Designing a nanobody against an arginine-rich site on a WGR domain protein

How can a binder grip a surface where positively charged arginines crowd around aromatic and aliphatic side chains? Burying a charge means stripping away its water, a cost that new contacts must repay. This is the problem posed by a WGR domain-containing protein from Pseudomonadota.

Target: MVARARWETVQRWYEAELVRDLLGDWVLMRRWGSKTSRQHGELSHLVAGEAEGRQFIERINLVRLRRKPAYWRVY

Starting nanobody: EVQLVESGGGVVQPGGSLRLSCAASGFTLSDYAMYWYRQAAGIERELIAAIEAGGYTYYVDSVKGRFTISRDNSENTMYLQMNSLRAEDTGLYYCARGKDGIDISQFEEDVDSWGQGTLVTVSS

This is the structural model for those sequences.
Amino acid sequence: MVARARWETVQRWYEAELVRDLLGDWVLMRRWGSKTSRQHGELSHLVAGEAEGRQFIERINLVRLRRKPAYWRVY
Amino acid sequence: EVQLVESGGGVVQPGGSLRLSCAASGFTLSDYAMYWYRQAAGIERELIAAIEAGGYTYYVDSVKGRFTISRDNSENTMYLQMNSLRAEDTGLYYCARGKDGIDISQFEEDVDSWGQGTLVTVSS
């Protein structure tokens, strides 16, 4: 694992994790869910490198902060 | 004015196929995360498929391998190809626009704009 971030509201969570897999590919793993139900989802996809993956995490951060209610960053 | 108009719903036998369309106007569809939701009687609307501006797609487990989301940017239209339909797929299907291009984790209150829905009935 190279980088990790988590955002929350009272009722929801969102996580992103940048890893380099066993094949040497850069993978951004995204997960999300409700704290009050079983509703959740996940999506993994390739990114071109560490810098692009970290930039993607920062784009996610901006999106989370613009939610209503806004997410707060846990880590 | 942002508008989303769904079409293509109908009555189909189990195992059959339908293709839904979502014609968008007032914005460029490929700049936004776009969603298909469905609502069965007596339950809340649920996300079933999504496509981000960058082209990443998401499906809930109950439709993976059966449904395919796509878009045609020259027609500003999103599609949902539904194959191997089951009775539990019956419901009102909505297209929806997210507030951003990279937010596939959409819950209903995070949707920016809704269509009016198209009815899909899978009768045994």
């Amino acid at each position: 694992m190279v980088a990790r971030a988590r955002w929350e509201t009272v009722q929801r969570w969102y996580e992103a994790e940048l890893v380099r897999d066993l094949l040497g590919d850069w993978v951004l793993m995204r997960r999300w869910g409700s704290k009050t139900s079983r509703q959740h989802g996940e999506l993994s996809h390739l990114v071109a490198g560490e810098a692009e993956g970290r930039q993607f995490i920062e784009r996610i951060n901006l999106v989370r902060l613009r939610r209503k209610p806004a997410y707060w960053r846990v880590y | 004015e942002v508008q989303l108009v769904e079409s293509g719903g109908g009555v189909v036998q189990p195992g059959g196929s339908l293709r839904l369309s979502c014609a968008a106007s007032g914005f460029t569809l490929s700049d936004y995360a776009m969603y298909w939701y469905r609502q069965a009687a007596g339950i809340e609307r649920e996300l079933i498929a999504a496509i981000e501006a960058g082209g990443y797609t998401y499906y809930v487990d109950s439709v993976k391998g059966r449904f395919t989301i796509s878009r045609d940017n020259s027609e500003n239209t999103m599609y949902l190809q539904m194959n191997s339909l089951r009775a539990e797929d019956t419901g009102l299907y909505y297209c929806a626009r997210g507030k951003d291009g990279i937010d596939i984790s959409q819950f209903e209150e995070d949707v920016d704009s809704w269509g009016q829905g198209t009815l899909v009935t899978v009768s045994s």

All structures and binding effects here are computed and await experimental confirmation. Numbering runs sequentially along each chain, not by an antibody scheme. The binder engages through its CDR2 and CDR3 loops. Each candidate mutates the best binder so far, the baseline, and only improvements are carried forward.

The first candidate combines K99->F and D100->Q in CDR3, and predicted binding worsens. F99 rests against target R67, which the lysine only grazed, but Q100 loses the aspartate's salt bridge to target R66 and most of its contact with V63. The new packing apparently cannot repay these losses.

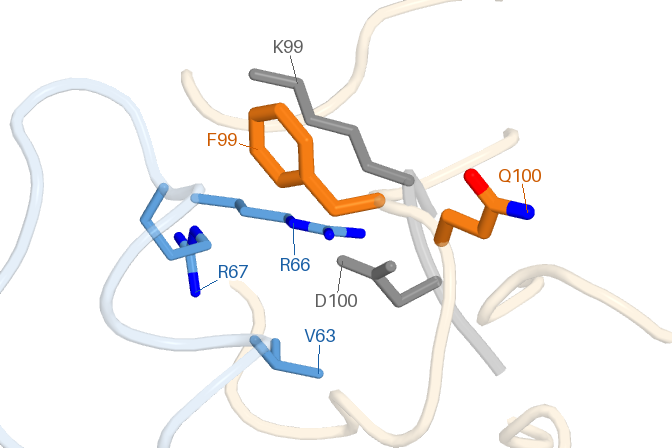
K99->F and D100->Q, with old side chains gray, new ones orange, and target V63, R66 and R67 blue. Here and below, any dashes link polar atoms that lie close in one sampled model; only those that persist from model to model count as bonds in the text.

Y58->R in CDR2 with K99->P is a large step backward in predicted binding. Y58 lay against target W32 and E42, while the mutant cannot be placed reliably. Added positive charge near arginines or a proline-constrained loop could be responsible.

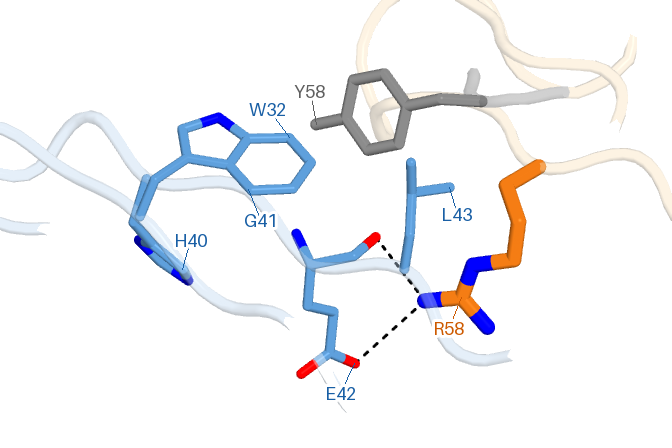
Y58->R beside target W32, E42 and L43.

The CDR3 mutant S105->G with Q106->G is classed as neutral for predicted affinity. Neither original residue contributes much contact. The G105 backbone gains a hydrogen bond to target W32, but binder I102 and D103 lose packing on the target helix, perhaps offsetting it.

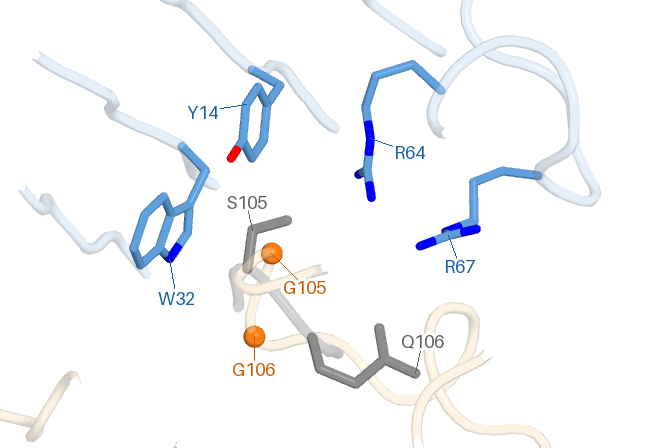
S105->G and Q106->G near target Y14, W32, R64 and R67.

With K99->R and G101->A in CDR3, the computed verdict is improved binding, and both enter the baseline. Position 99 still only brushes target R67 and position 101 still has no stable partner, so the contacts do not explain the gain. Alanine might restrain a flexible loop.

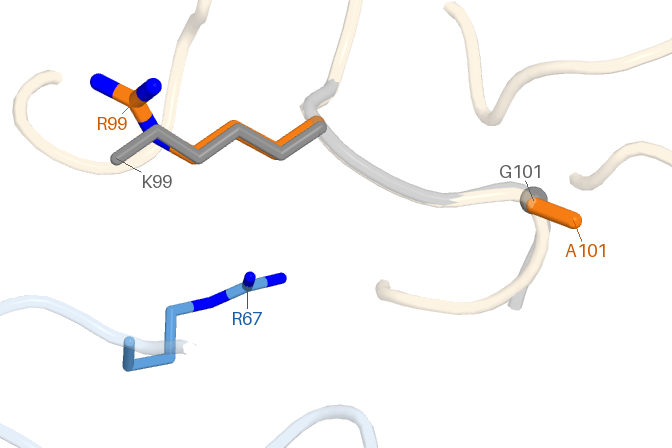
K99->R and G101->A near target R67.

I104->P with Q106->R is a major setback for modelled binding. P104 keeps the isoleucine's contact with target W32 and adds Y14, but R106 loses the glutamine's hydrogen bond to the target H40 backbone. Binder D110 also loses its salt bridge to target R12. Loop distortion and charge repulsion are both plausible causes.

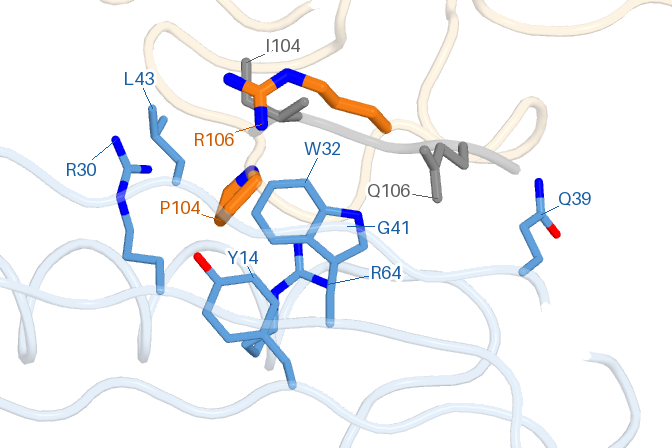
I104->P and Q106->R near target Y14, W32 and Q39.

Pairing I102->F with Q106->R strongly reduces predicted affinity. I102 nestled among target F56, R59, I60 and V63, and no dependable arrangement emerges for the mutant. A ring may fit this helical patch poorly, although R106, shared with the previous candidate, could also be the cause.

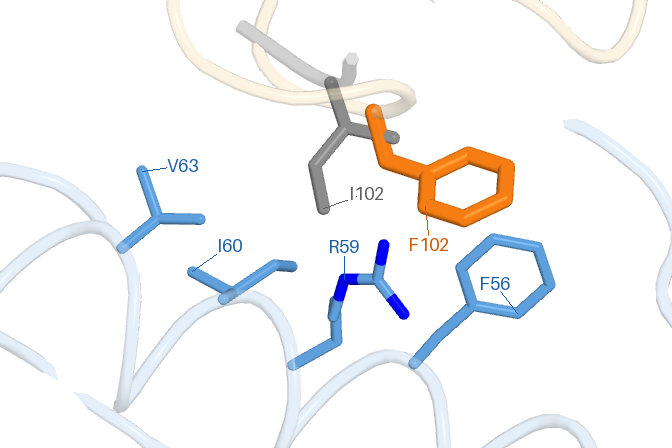
I102->F with target F56, R59, I60 and V63.

For F107->Q alone, predicted binding is greatly improved, and the mutation is kept. The ring touched target R12 and S34, and glutamine retains R12. Binder D103 gains a hydrogen bond to target Y14, as does the binder S105 backbone to target R12, although D103 loses its bridge to target R67. A flexible polar side chain may let CDR3 settle better beside arginine.

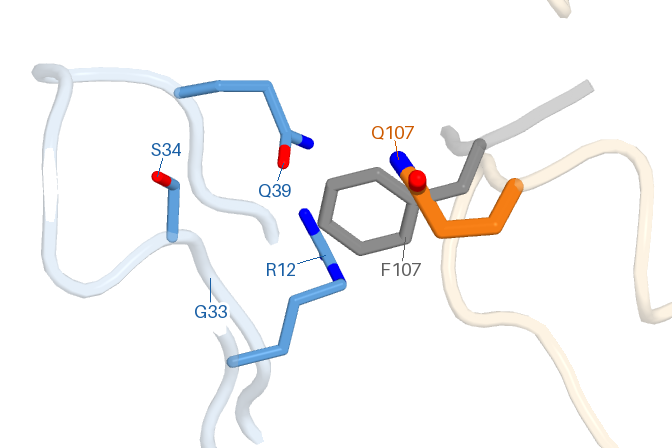
F107->Q beside target R12, G33, S34 and Q39.

S30->G in CDR1 with Y56->N in CDR2 brings neither gain nor loss in predicted binding. Binder position 30 makes no lasting contact either way. N56 stays against target H45 but gives up the tyrosine's contacts with target F56 and the L46 backbone.

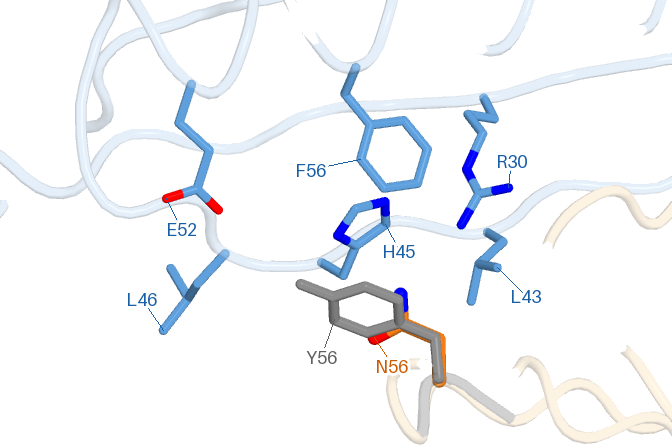
Y56->N near target H45, L46 and F56.

Y56->N alone is also neutral for computed affinity. Asparagine hydrogen-bonds to target H45 in place of the L46 backbone, suggesting that a smaller polar group can compensate for the missing ring.

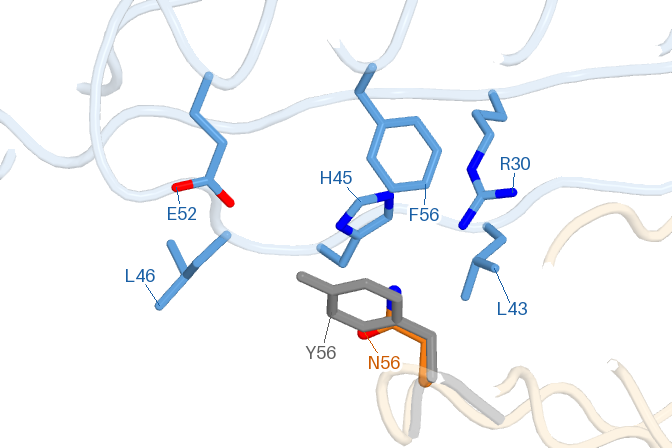
Y56->N with target L43, H45, L46 and F56.

With A53->S in CDR2 and S105->P in CDR3, modelled binding improves, making a new baseline. Neither new residue holds a target contact, and proline forfeits the backbone hydrogen bond to target R12. However, binder D103 trades target Y14 for a salt bridge to R67, binder I104 reaches target L43, and binder Q106 leans on target R12. Proline may be shaping the loop, but its effect is not isolated.

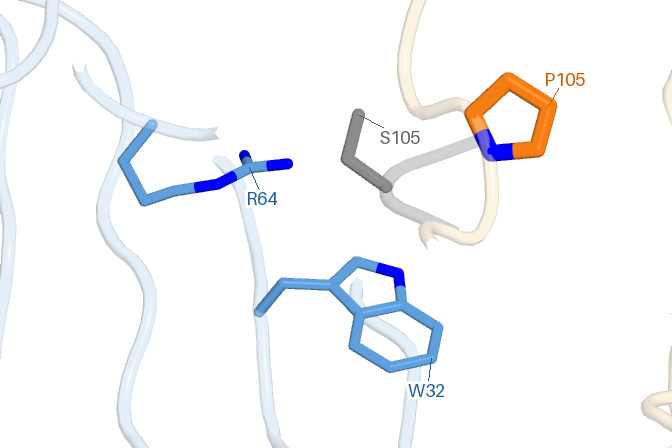
S105->P near target W32 and R64.

Q106->M with Q107->F is a step backward in predicted binding. Q106 hydrogen-bonded to target R12 and Y71, whereas methionine offers only packing, extending to target G33 and S34. F107 keeps target R12 and adds Q39. Broader nonpolar contact seems a poor exchange for those hydrogen bonds.

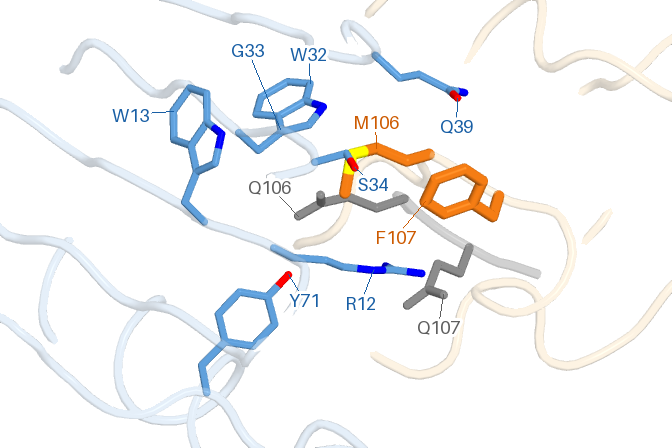
Q106->M and Q107->F near target R12, W32, S34 and Y71.

The Y58->W mutant is predicted to be affinity-neutral. Either ring lies against target W32, and tryptophan's added hydrogen bond to the target E42 backbone brings no evident benefit.

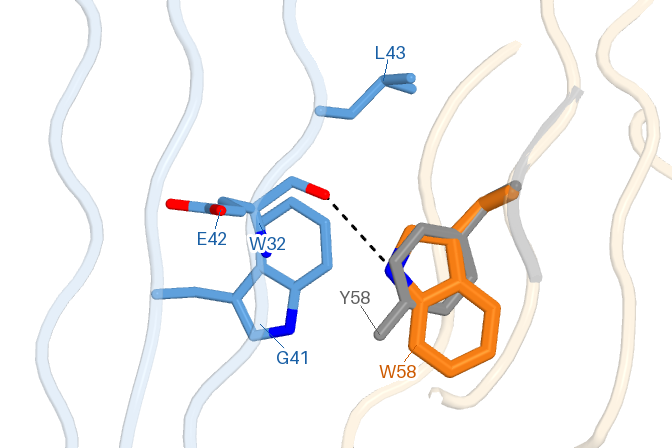
Y58->W beside target W32 and E42.

For D110->Q in CDR3, the computed verdict is much worse binding. The salt bridge to target R67 gives way to packing and a hydrogen bond to the target K68 backbone, and binder D100 loses its own bridge to R67. This single mutation suggests that negative charge matters more here than a neutral hydrogen bond.

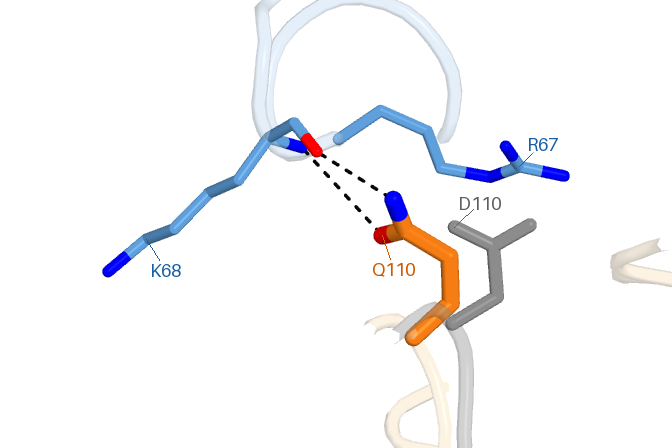
D110->Q beside target R67 and K68.

A101->G with Q107->F, restoring two starting residues, falls far behind the baseline in predicted binding. Position 101 still skims target R59 and position 107 still meets target R12, but binder Q106 loses its packing on R12 and binder D100 its bridge to target R67. This fits the earlier preference for Q107, though glycine may contribute.

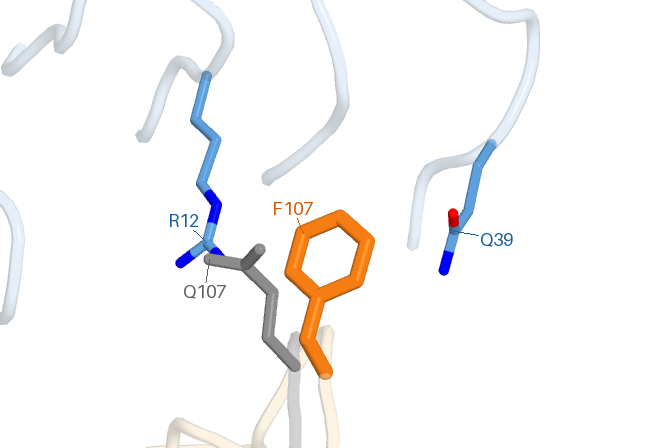
Q107->F beside target R12 and Q39.

The mutant D100->Y with D103->V is classed as strongly reducing predicted affinity. The aspartates both touched target V63, with D100 bridging to target R66 and R67, and D103 to R64 and R67. No trustworthy complex is obtained without them, plausibly because the arginine cluster loses its countercharges.

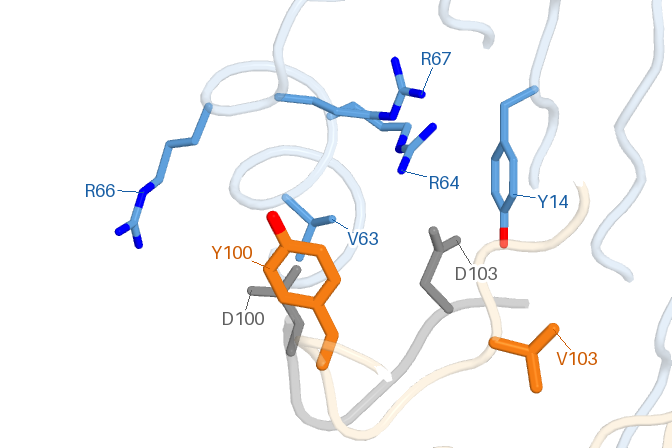
D100->Y and D103->V near target V63, R64, R66 and R67.

With Y56->F and T57->L in CDR2, predicted binding holds steady. Phenylalanine lacks the hydroxyl for bonding to the target L46 backbone, but keeps target H45 and adds target F56, perhaps an even trade. Position 57 remains at the fringe of target L43.

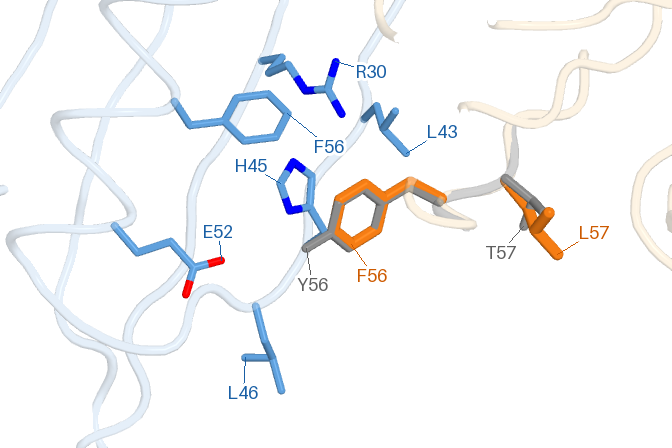
Y56->F and T57->L near target L43, H45, L46 and F56.

I104->W is a large step backward in modelled binding. Tryptophan preserves the contacts with target W32 and L43, and its backbone gains a hydrogen bond to target R67. Yet binder D100 loses its bridge to that arginine, and binder Q106 its hydrogen bond to target Y71. The bulkier residue may displace its neighbors.

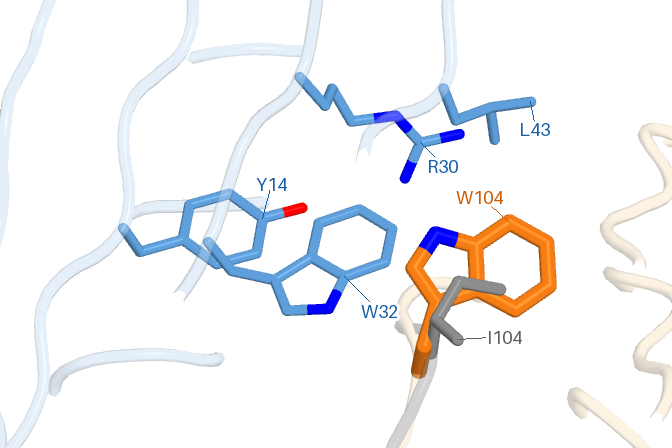
I104->W near target Y14, W32 and L43.

Combining Y56->S with D100->M sharply reduces predicted affinity. Serine hardly reaches target H45 and loses the bond to L46. Methionine lies along target V63 and R66 but cannot form the aspartate's salt bridges. Either loss could matter, though the outcome echoes the other candidates that remove D100.

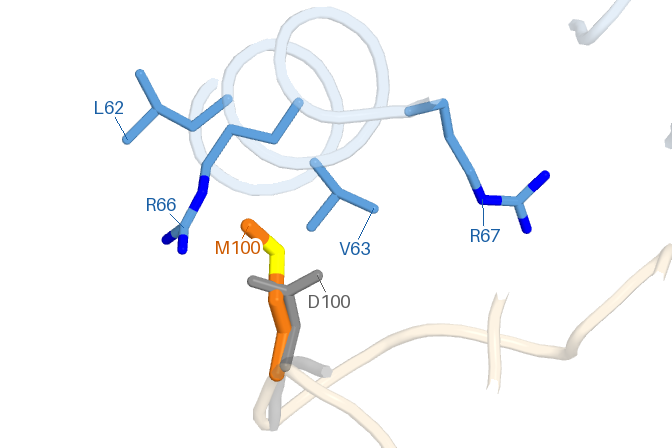
D100->M near target V63, R66 and R67.

The best design carries A53->S, K99->R, G101->A, S105->P and F107->Q. It is predicted to bind far better than the starting nanobody, with a confidently modelled interface.

Final nanobody: EVQLVESGGGVVQPGGSLRLSCAASGFTLSDYAMYWYRQAAGIERELIAAIESGGYTYYVDSVKGRFTISRDNSENTMYLQMNSLRAEDTGLYYCARGRDAIDIPQQEEDVDSWGQGTLVTVSS

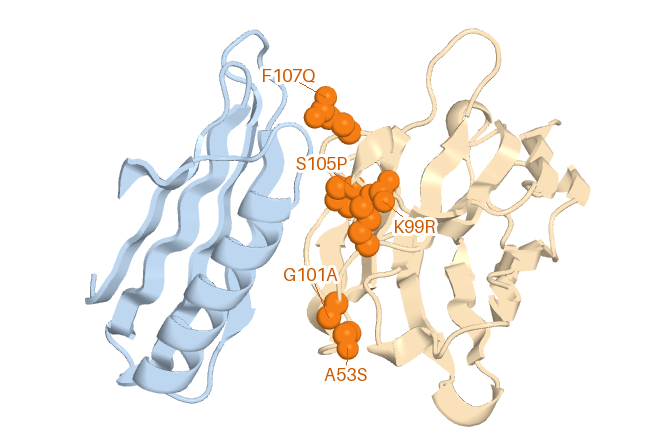
The final complex, with the target pale blue, the binder pale orange and side chains that differ from the start as orange spheres.

The predictions favor a binder whose acidic D100, D103 and D110 face target R64, R66 and R67, with the most direct evidence for D110. Binder E52, never varied, pairs with target R30. Medium-sized aliphatic residues appear to suit the nonpolar patches, with binder I102 on the helix and I104 on target W32 and L43. Beside target R12, glutamines at binder 106 and 107 are favored. Binder A101 and P105 may support the loop, though each arrived with another mutation.

CDR2 is more forgiving, accepting tyrosine, phenylalanine or asparagine at 56 against target H45, and tyrosine or tryptophan at 58 against target W32. The predictions disfavor neutralizing the CDR3 aspartates, tryptophan at 104 and phenylalanine at 107. Arginine at 58 or 106, proline at 99 or 104, and phenylalanine at 102 also warrant caution, although these were tried only in pairs.